An exposed isoleucine, ringed by charged side chains, marks this site on a bacterial helix-turn-helix transcriptional regulator. Facing it is a 67-residue minibinder. All structures and binding changes described here are a computer model's predictions, not laboratory observations.

Target sequence: MSKPIPRECSIADALDLVGERWTLLVVRELSHGVRRFDQIVRNTGTSRDILTVRLRKLEAVGAVRRELYSTRPPRYEYHLTPAGAELCDVLITLMQWGDKHLNPEDPPLRWQHSCGNTLEPEVVCRHCGEKAREGAHSPSGRGALTEPVRVGES

Starting binder, the initial running best: PYFFSDYLTDEQLEKLMSYYRKNILGIDDEELDDDDDEIVYGINIDDFFAWLKEQGVDEDFLDRILQ

Predicted structure:
């Protein structure tokens, strides 16, 4: 009897990149404007060899680019690309979940937003403004189940 | 595709990179500048992964190198 094939999922594909230890913390540092290798090592606590591997993988998928800032010896600064910057929305949402469920009494970090309020992100459908979780239904494509599903109701 | 980090633990990668630095490139760890970035830290990572691919990473190879 053959084993079932795992359901195809873009979340699983994303986790092959961002699910490795340290990778999202590297993205966090870059999003805060930390761009130098040794500063990223210090702020994340990862090893230099592992940081090298993480940055190369992020670069290879187009989430990070590097830029020469010194020639003798050659030294690079690292930057999020537009694709990599989209991971900041994931980080902000993840932080909100962690603040609410893991640090409810004293969240370690707050951001202000240009609207004048403390940042409170929400994932919505751009067509109607309804919360994405509350209105999503009827998945389709090769990763879909054969029965109707609503996010958050099942 | 050859992101061997998908198949290796961080500990295995660190040991393989140390092995490569010392035995393939001939670089002593004590000669490295702690402030170096990826390129100056003694390894071109693309060359490292190409070398790793040429070795045919399997259980026998890992047992030999990481002992």

How does binding compare with the running best after editing the binder's serine 5 to isoleucine, arginine 21 to asparagine and phenylalanine 49 to asparagine?

It is worse, by prediction. Originally, Ser5 hydrogen-bonds to target Glu20, Arg21 pairs with target Asp49, and Phe49 rests on target Val53. The variant cannot be placed reliably, and no single edit can be blamed.

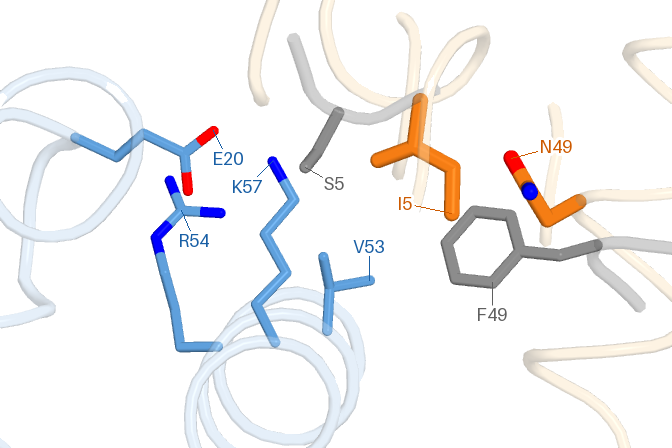
Serine 5 to isoleucine and phenylalanine 49 to asparagine, old side chains gray and new orange, with target Glu20, Val53, Arg54 and Lys57 in blue. In every panel, a dashed line is a polar contact in that particular model; a bond that most other predictions lack is treated as absent in the text.

What is the net effect of tyrosine 2 to phenylalanine?

Essentially none is predicted, so the start remains the running best. Neither ring keeps steady contact with the target from this loop.

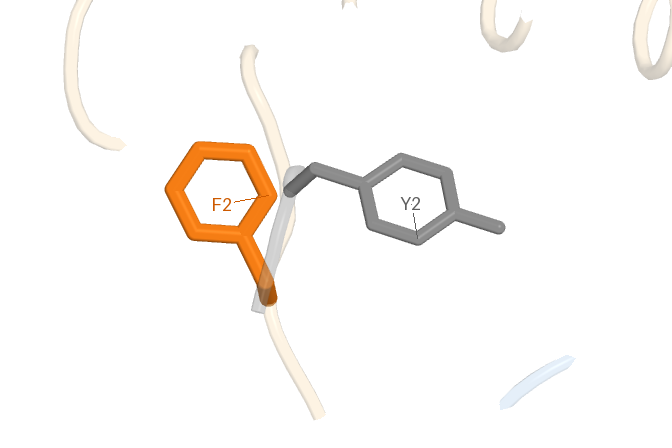
Tyrosine 2 to phenylalanine, with no target residue close enough to draw.

Should I expect aspartate 10 to glutamine and glutamate 14 to tyrosine to boost binding?

No, expect a steep decline. Both first-helix acids lie against target Ile50, with Asp10 salt-bridging target Arg54 and Glu14 hydrogen-bonding to target Ser47. Removing their carboxylates may explain why no dependable pose emerges.

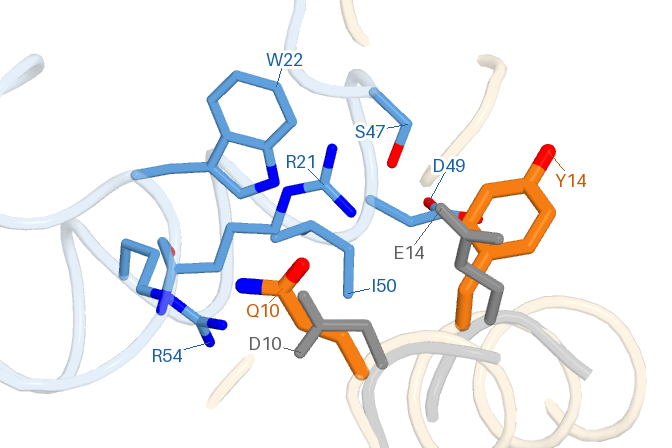
Aspartate 10 to glutamine and glutamate 14 to tyrosine, overlaid on the earlier pose near target Ser47, Ile50 and Arg54.

Does leucine 13 to glycine leave the binder holding the target more or less tightly?

Far less tightly, the model predicts, and the placement becomes uncertain. Leu13 only grazes target Ile50 and Val53, so the cost may lie in glycine loosening the binder's first helix or core.

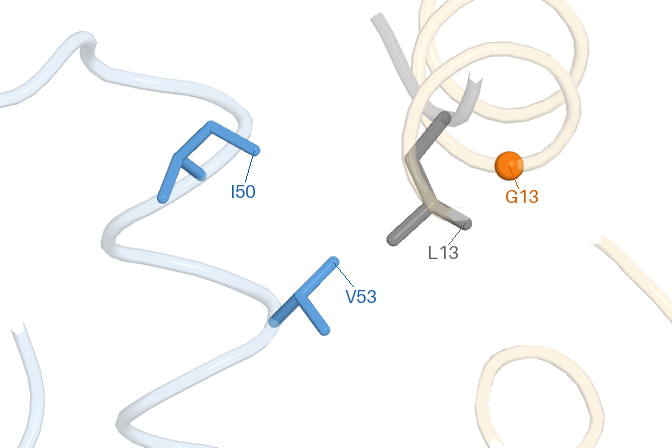
Leucine 13 to glycine, beside target Ile50 and Val53.

What is the net effect of tyrosine 2 to phenylalanine, serine 18 to lysine and tyrosine 41 to phenylalanine?

A predicted gain, and all three are carried forward. Phe2 still has no steady partner, Lys18 brushes the oppositely charged target Asp49, and Phe41 leans on target Arg48 as the tyrosine does. Binder Ile45 also picks up target Val53. Phe2 is neutral alone, which points toward the other edits without separating them.

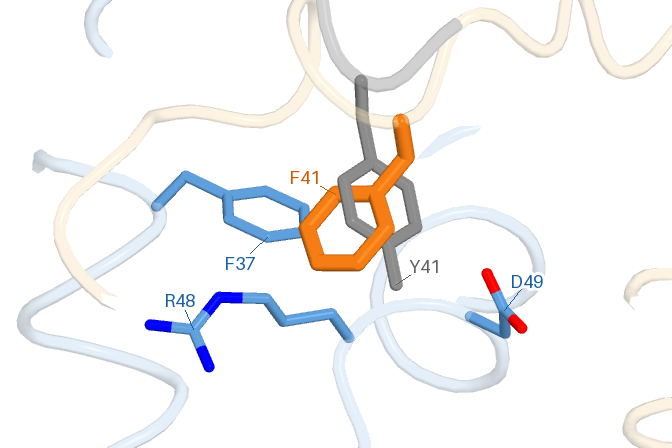
Tyrosine 41 to phenylalanine, with target Phe37, Arg48 and Asp49.

Should I expect a boost from glutamate 14 to aspartate?

No, expect a sharp drop, with no trustworthy pose. The charge is unchanged, but the shorter side chain probably cannot both cover target Ile50 and reach target Ser47.

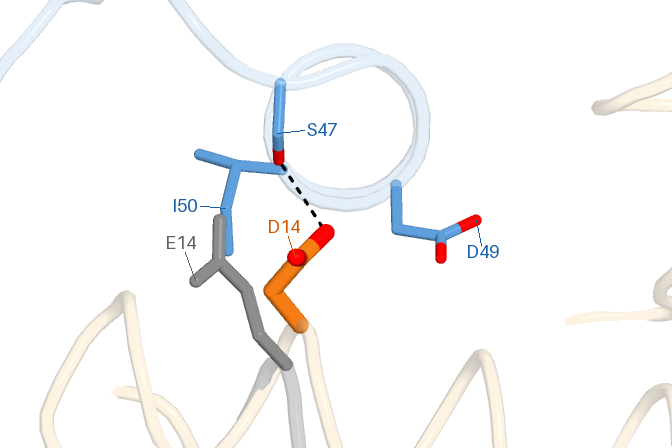
Glutamate 14 to aspartate, with target Ser47, Asp49 and Ile50.

Is binding better or worse after isoleucine 43 to asparagine?

Better in the prediction, giving a new running best. Ile43, in the second helix, has no steady target contact, whereas asparagine's amide hydrogen-bonds to the backbone of target Pro74, a plausible source of the gain. Among other shifts, binder Asp37 gains a salt bridge to target Arg48, while binder Asp36 loses its bridge to target Arg75.

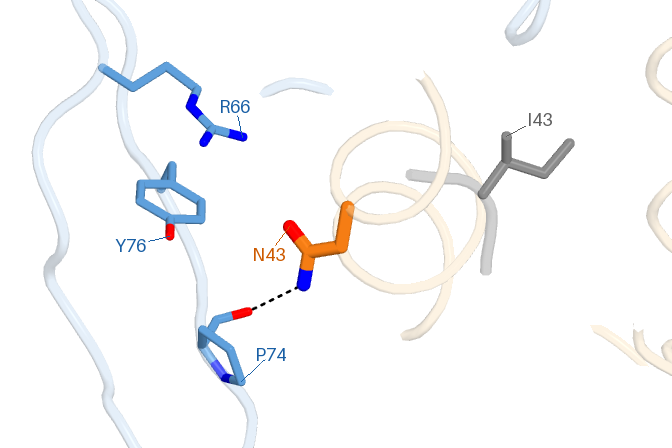
Isoleucine 43 to asparagine, the old binder overlaid on the new pose, with target Arg66, Pro74 and Tyr76.

What net change follows glutamate 14 to asparagine with aspartate 46 to glutamate?

A large predicted loss, without a reliable pose. Asparagine is shorter than the glutamate that meets target Ser47 and Ile50, and uncharged. Glu46 lengthens the acid paired with target Arg56. This step alone cannot divide the blame.

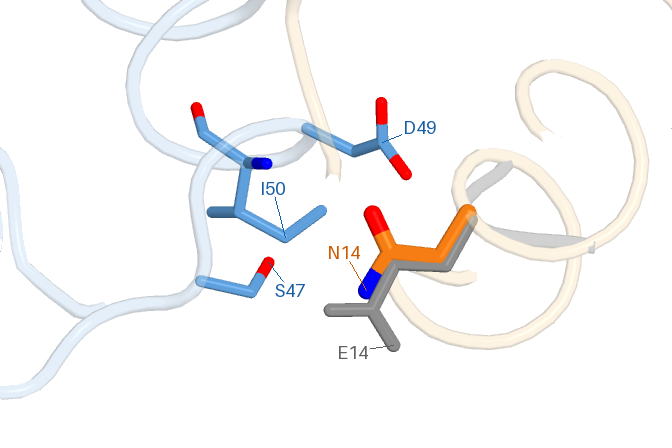
Glutamate 14 to asparagine, overlaid on the earlier pose near target Ser47, Asp49 and Ile50.

Should I expect lysine 22 to arginine, phenylalanine 41 to tyrosine and asparagine 43 to isoleucine to help binding?

No, expect a decline. Position 22 stays without a steady partner. Tyr41 gains a hydrogen bond to target Asp49 but leaves target Phe37, and Ile43 gives up the bond to target Pro74. The pose also shifts, parting binder Asp6 from target Lys57, and the new contacts apparently do not compensate.

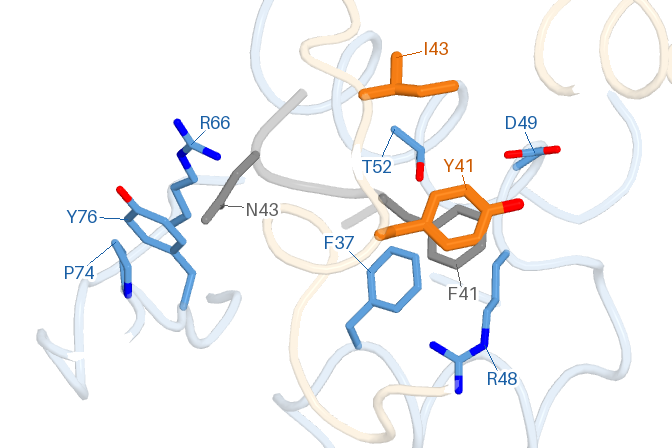
Phenylalanine 41 to tyrosine and asparagine 43 to isoleucine, with target Phe37, Asp49 and Pro74.

Do aspartate 35 to phenylalanine and aspartate 37 to glutamate leave binding stronger or weaker than in the running best?

Weaker, as modelled. Phe35 loses the backbone hydrogen bond that Asp35 makes with target Arg75. Glu37 keeps the salt bridge to target Arg48 but slips off target Phe37. Either loss could matter.

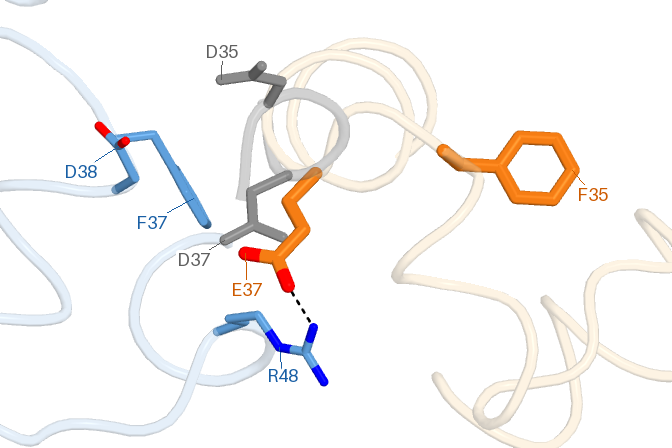
Aspartate 35 to phenylalanine and aspartate 37 to glutamate, with target Phe37, Asp38 and Arg48.

What is the net effect of glutamate 14 to isoleucine?

A loss in computed binding. Isoleucine still touches target Ile50 but cannot hydrogen-bond to target Ser47, suggesting that nonpolar contact does only part of glutamate's job.

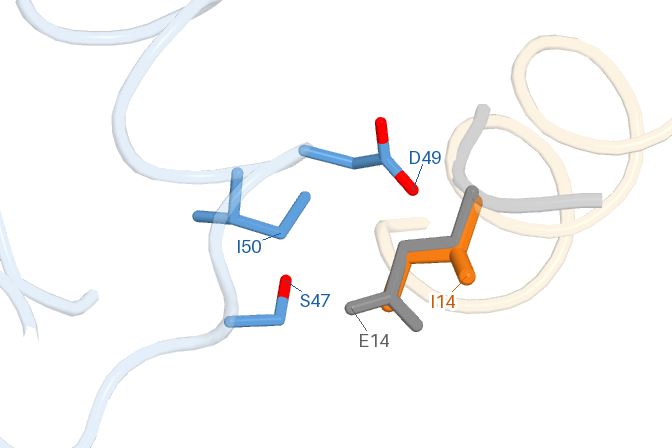
Glutamate 14 to isoleucine, with target Ser47, Asp49 and Ile50.

Should I expect aspartate 46 to glutamate, alone, to boost binding?

No, expect about the same, and the running best stands. Either acid forms the salt bridge with target Arg56, whose flexible side chain presumably adjusts. This implicates Asn14 in the earlier paired loss.

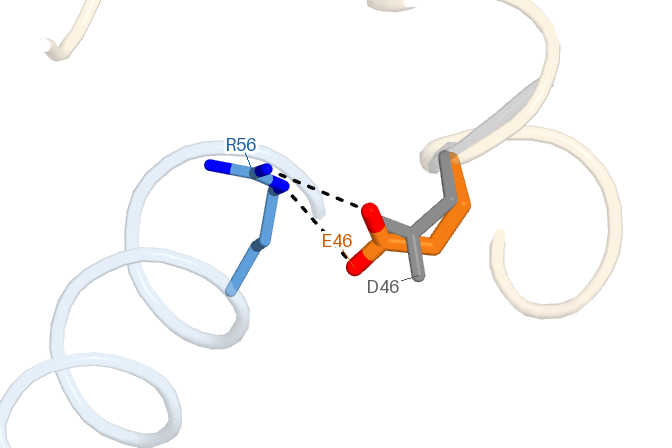
Aspartate 46 to glutamate, beside target Arg56.

Is binding better or worse with aspartate 10 to serine, aspartate 34 to serine and phenylalanine 41 to tyrosine?

Far worse by prediction, with no clear placement. The serines remove the charges that pair Asp10 with target Arg54 and Asp34 with target Arg42 and Arg48. That is a likely cost on so basic a surface, though Tyr41 may contribute.

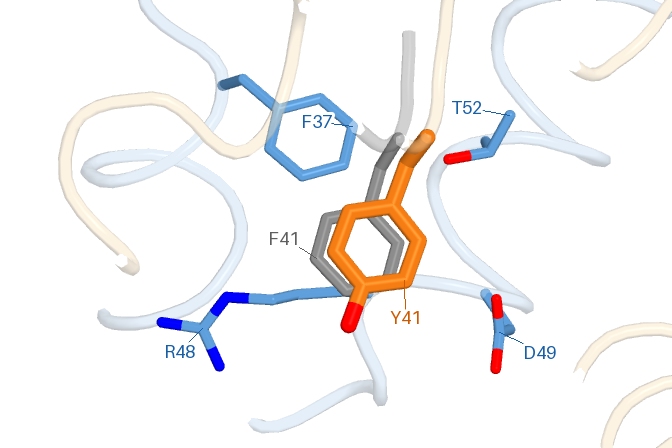
Phenylalanine 41 to tyrosine, with target Phe37, Arg48, Asp49 and Thr52.

What net effect comes from isoleucine 39 to tyrosine and glycine 42 to valine?

A predicted gain, and both join the running best. Tyr39 stays on target Pro73 but lets go of target Arg75. Gly42 only skims the surface, while Val42 settles against target Phe37 and Tyr76, even as binder Phe41 leaves the former. Filling that aromatic patch may help, though the edits come together.

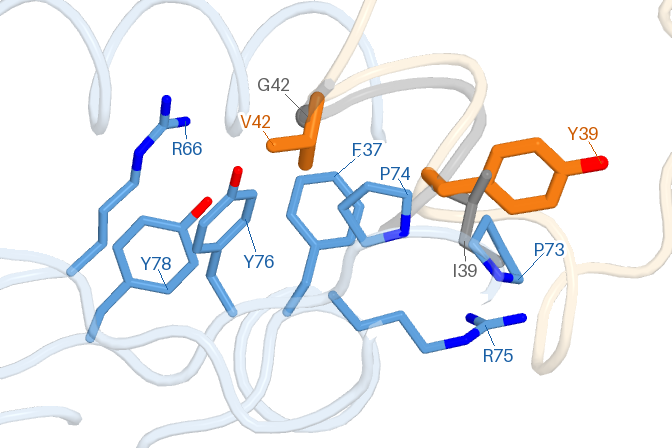
Isoleucine 39 to tyrosine and glycine 42 to valine, with target Phe37, Pro73, Arg75 and Tyr76.

Should I expect a boost from aspartate 47 to glycine?

Yes, a boost is predicted, and the edit is kept. Neither residue steadily touches the target, so direct contacts do not explain it. Elsewhere, binder Asp36 regains target Arg75, while binder Asp37 nears the like-charged target Asp38.

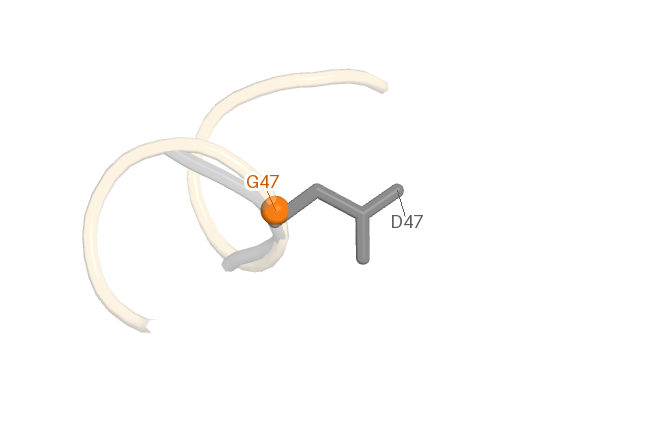
Aspartate 47 to glycine, with no target residue near enough to show.

Does the binder fare better or worse against the target with valine 42 to alanine?

Worse, according to the model. Alanine loses target Phe37 and Tyr76 and only brushes target Thr52, Arg66 and Tyr78. Valine's extra bulk seems necessary to reach the aromatic patch.

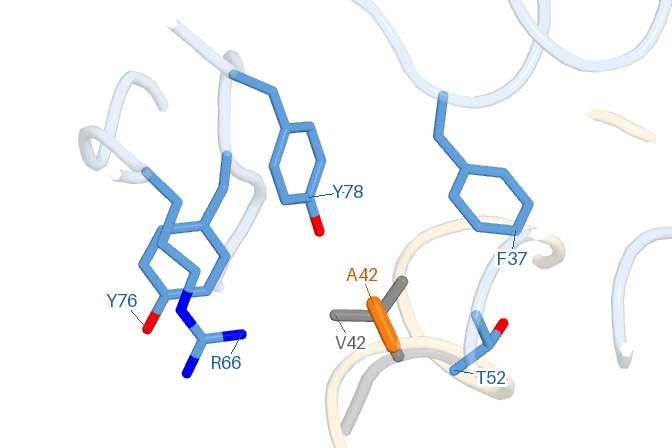
Valine 42 to alanine, with target Phe37, Thr52, Arg66, Tyr76 and Tyr78.

What is the net effect of phenylalanine 3 to methionine?

A predicted loss. Phe3 lies across target Lys57, Ala60 and Val61, whereas methionine finds no lasting contact, although binder Phe2 moves onto target Ala60. A broad, rigid ring probably covers this helix face better than a flexible chain.

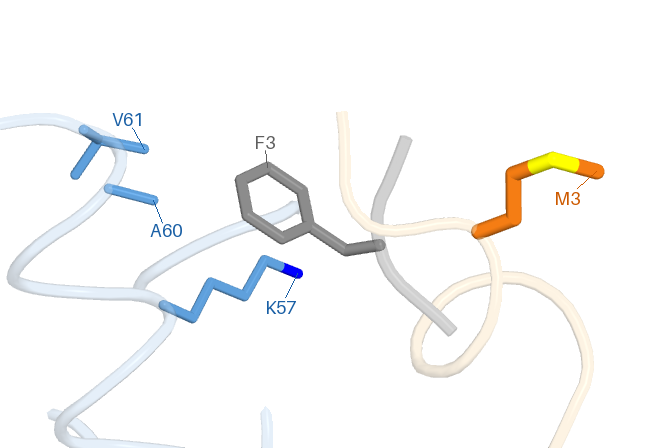
Phenylalanine 3 to methionine, with target Lys57, Ala60 and Val61.

Which design comes out best overall?

The one carrying Phe2, Lys18, Tyr39, Phe41, Val42, Asn43 and Gly47. It has a confidently modelled interface and is predicted to bind far better than the start.

Final sequence: PFFFSDYLTDEQLEKLMKYYRKNILGIDDEELDDDDDEYVFVNNIDGFFAWLKEQGVDEDFLDRILQ

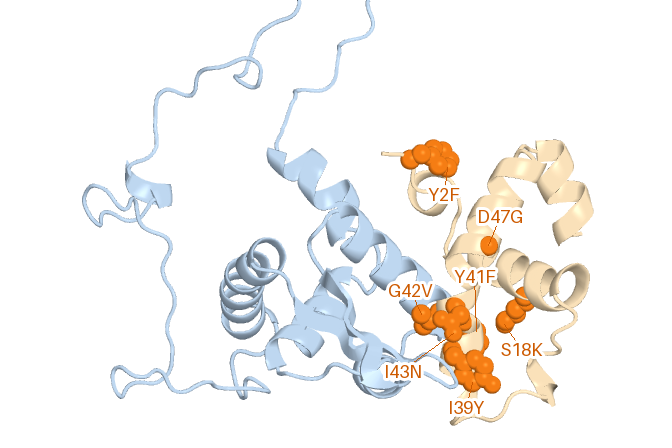
The final complex, target pale blue and binder pale orange, with side chains that differ from the start as orange spheres.

What does this target want from a binder?

The predictions favor acids facing the target's arginines: binder Asp10 at Arg54, binder Asp36 and Glu38 at Arg75, binder Asp37 at Arg48, and either acid at binder position 46 against Arg56. At position 14 they favor glutamate, long enough to lie on target Ile50 and bond to target Ser47.

They also favor nonpolar cover, with Phe3 on the target helix around Ala60 and binder Val42 against target Phe37 and Tyr76. Phe41 lies on target Arg48, though its benefit is never isolated. Asparagine is preferred to isoleucine at 43, although its hydrogen bond is not evident in the final complex, and glycine to aspartate at 47, for unclear reasons.

They argue against shortening Glu14 or making it nonpolar, trading Phe3 for methionine, shrinking Leu13 or Val42 and, judging from combined edits, neutralizing the acids that meet the target's arginines.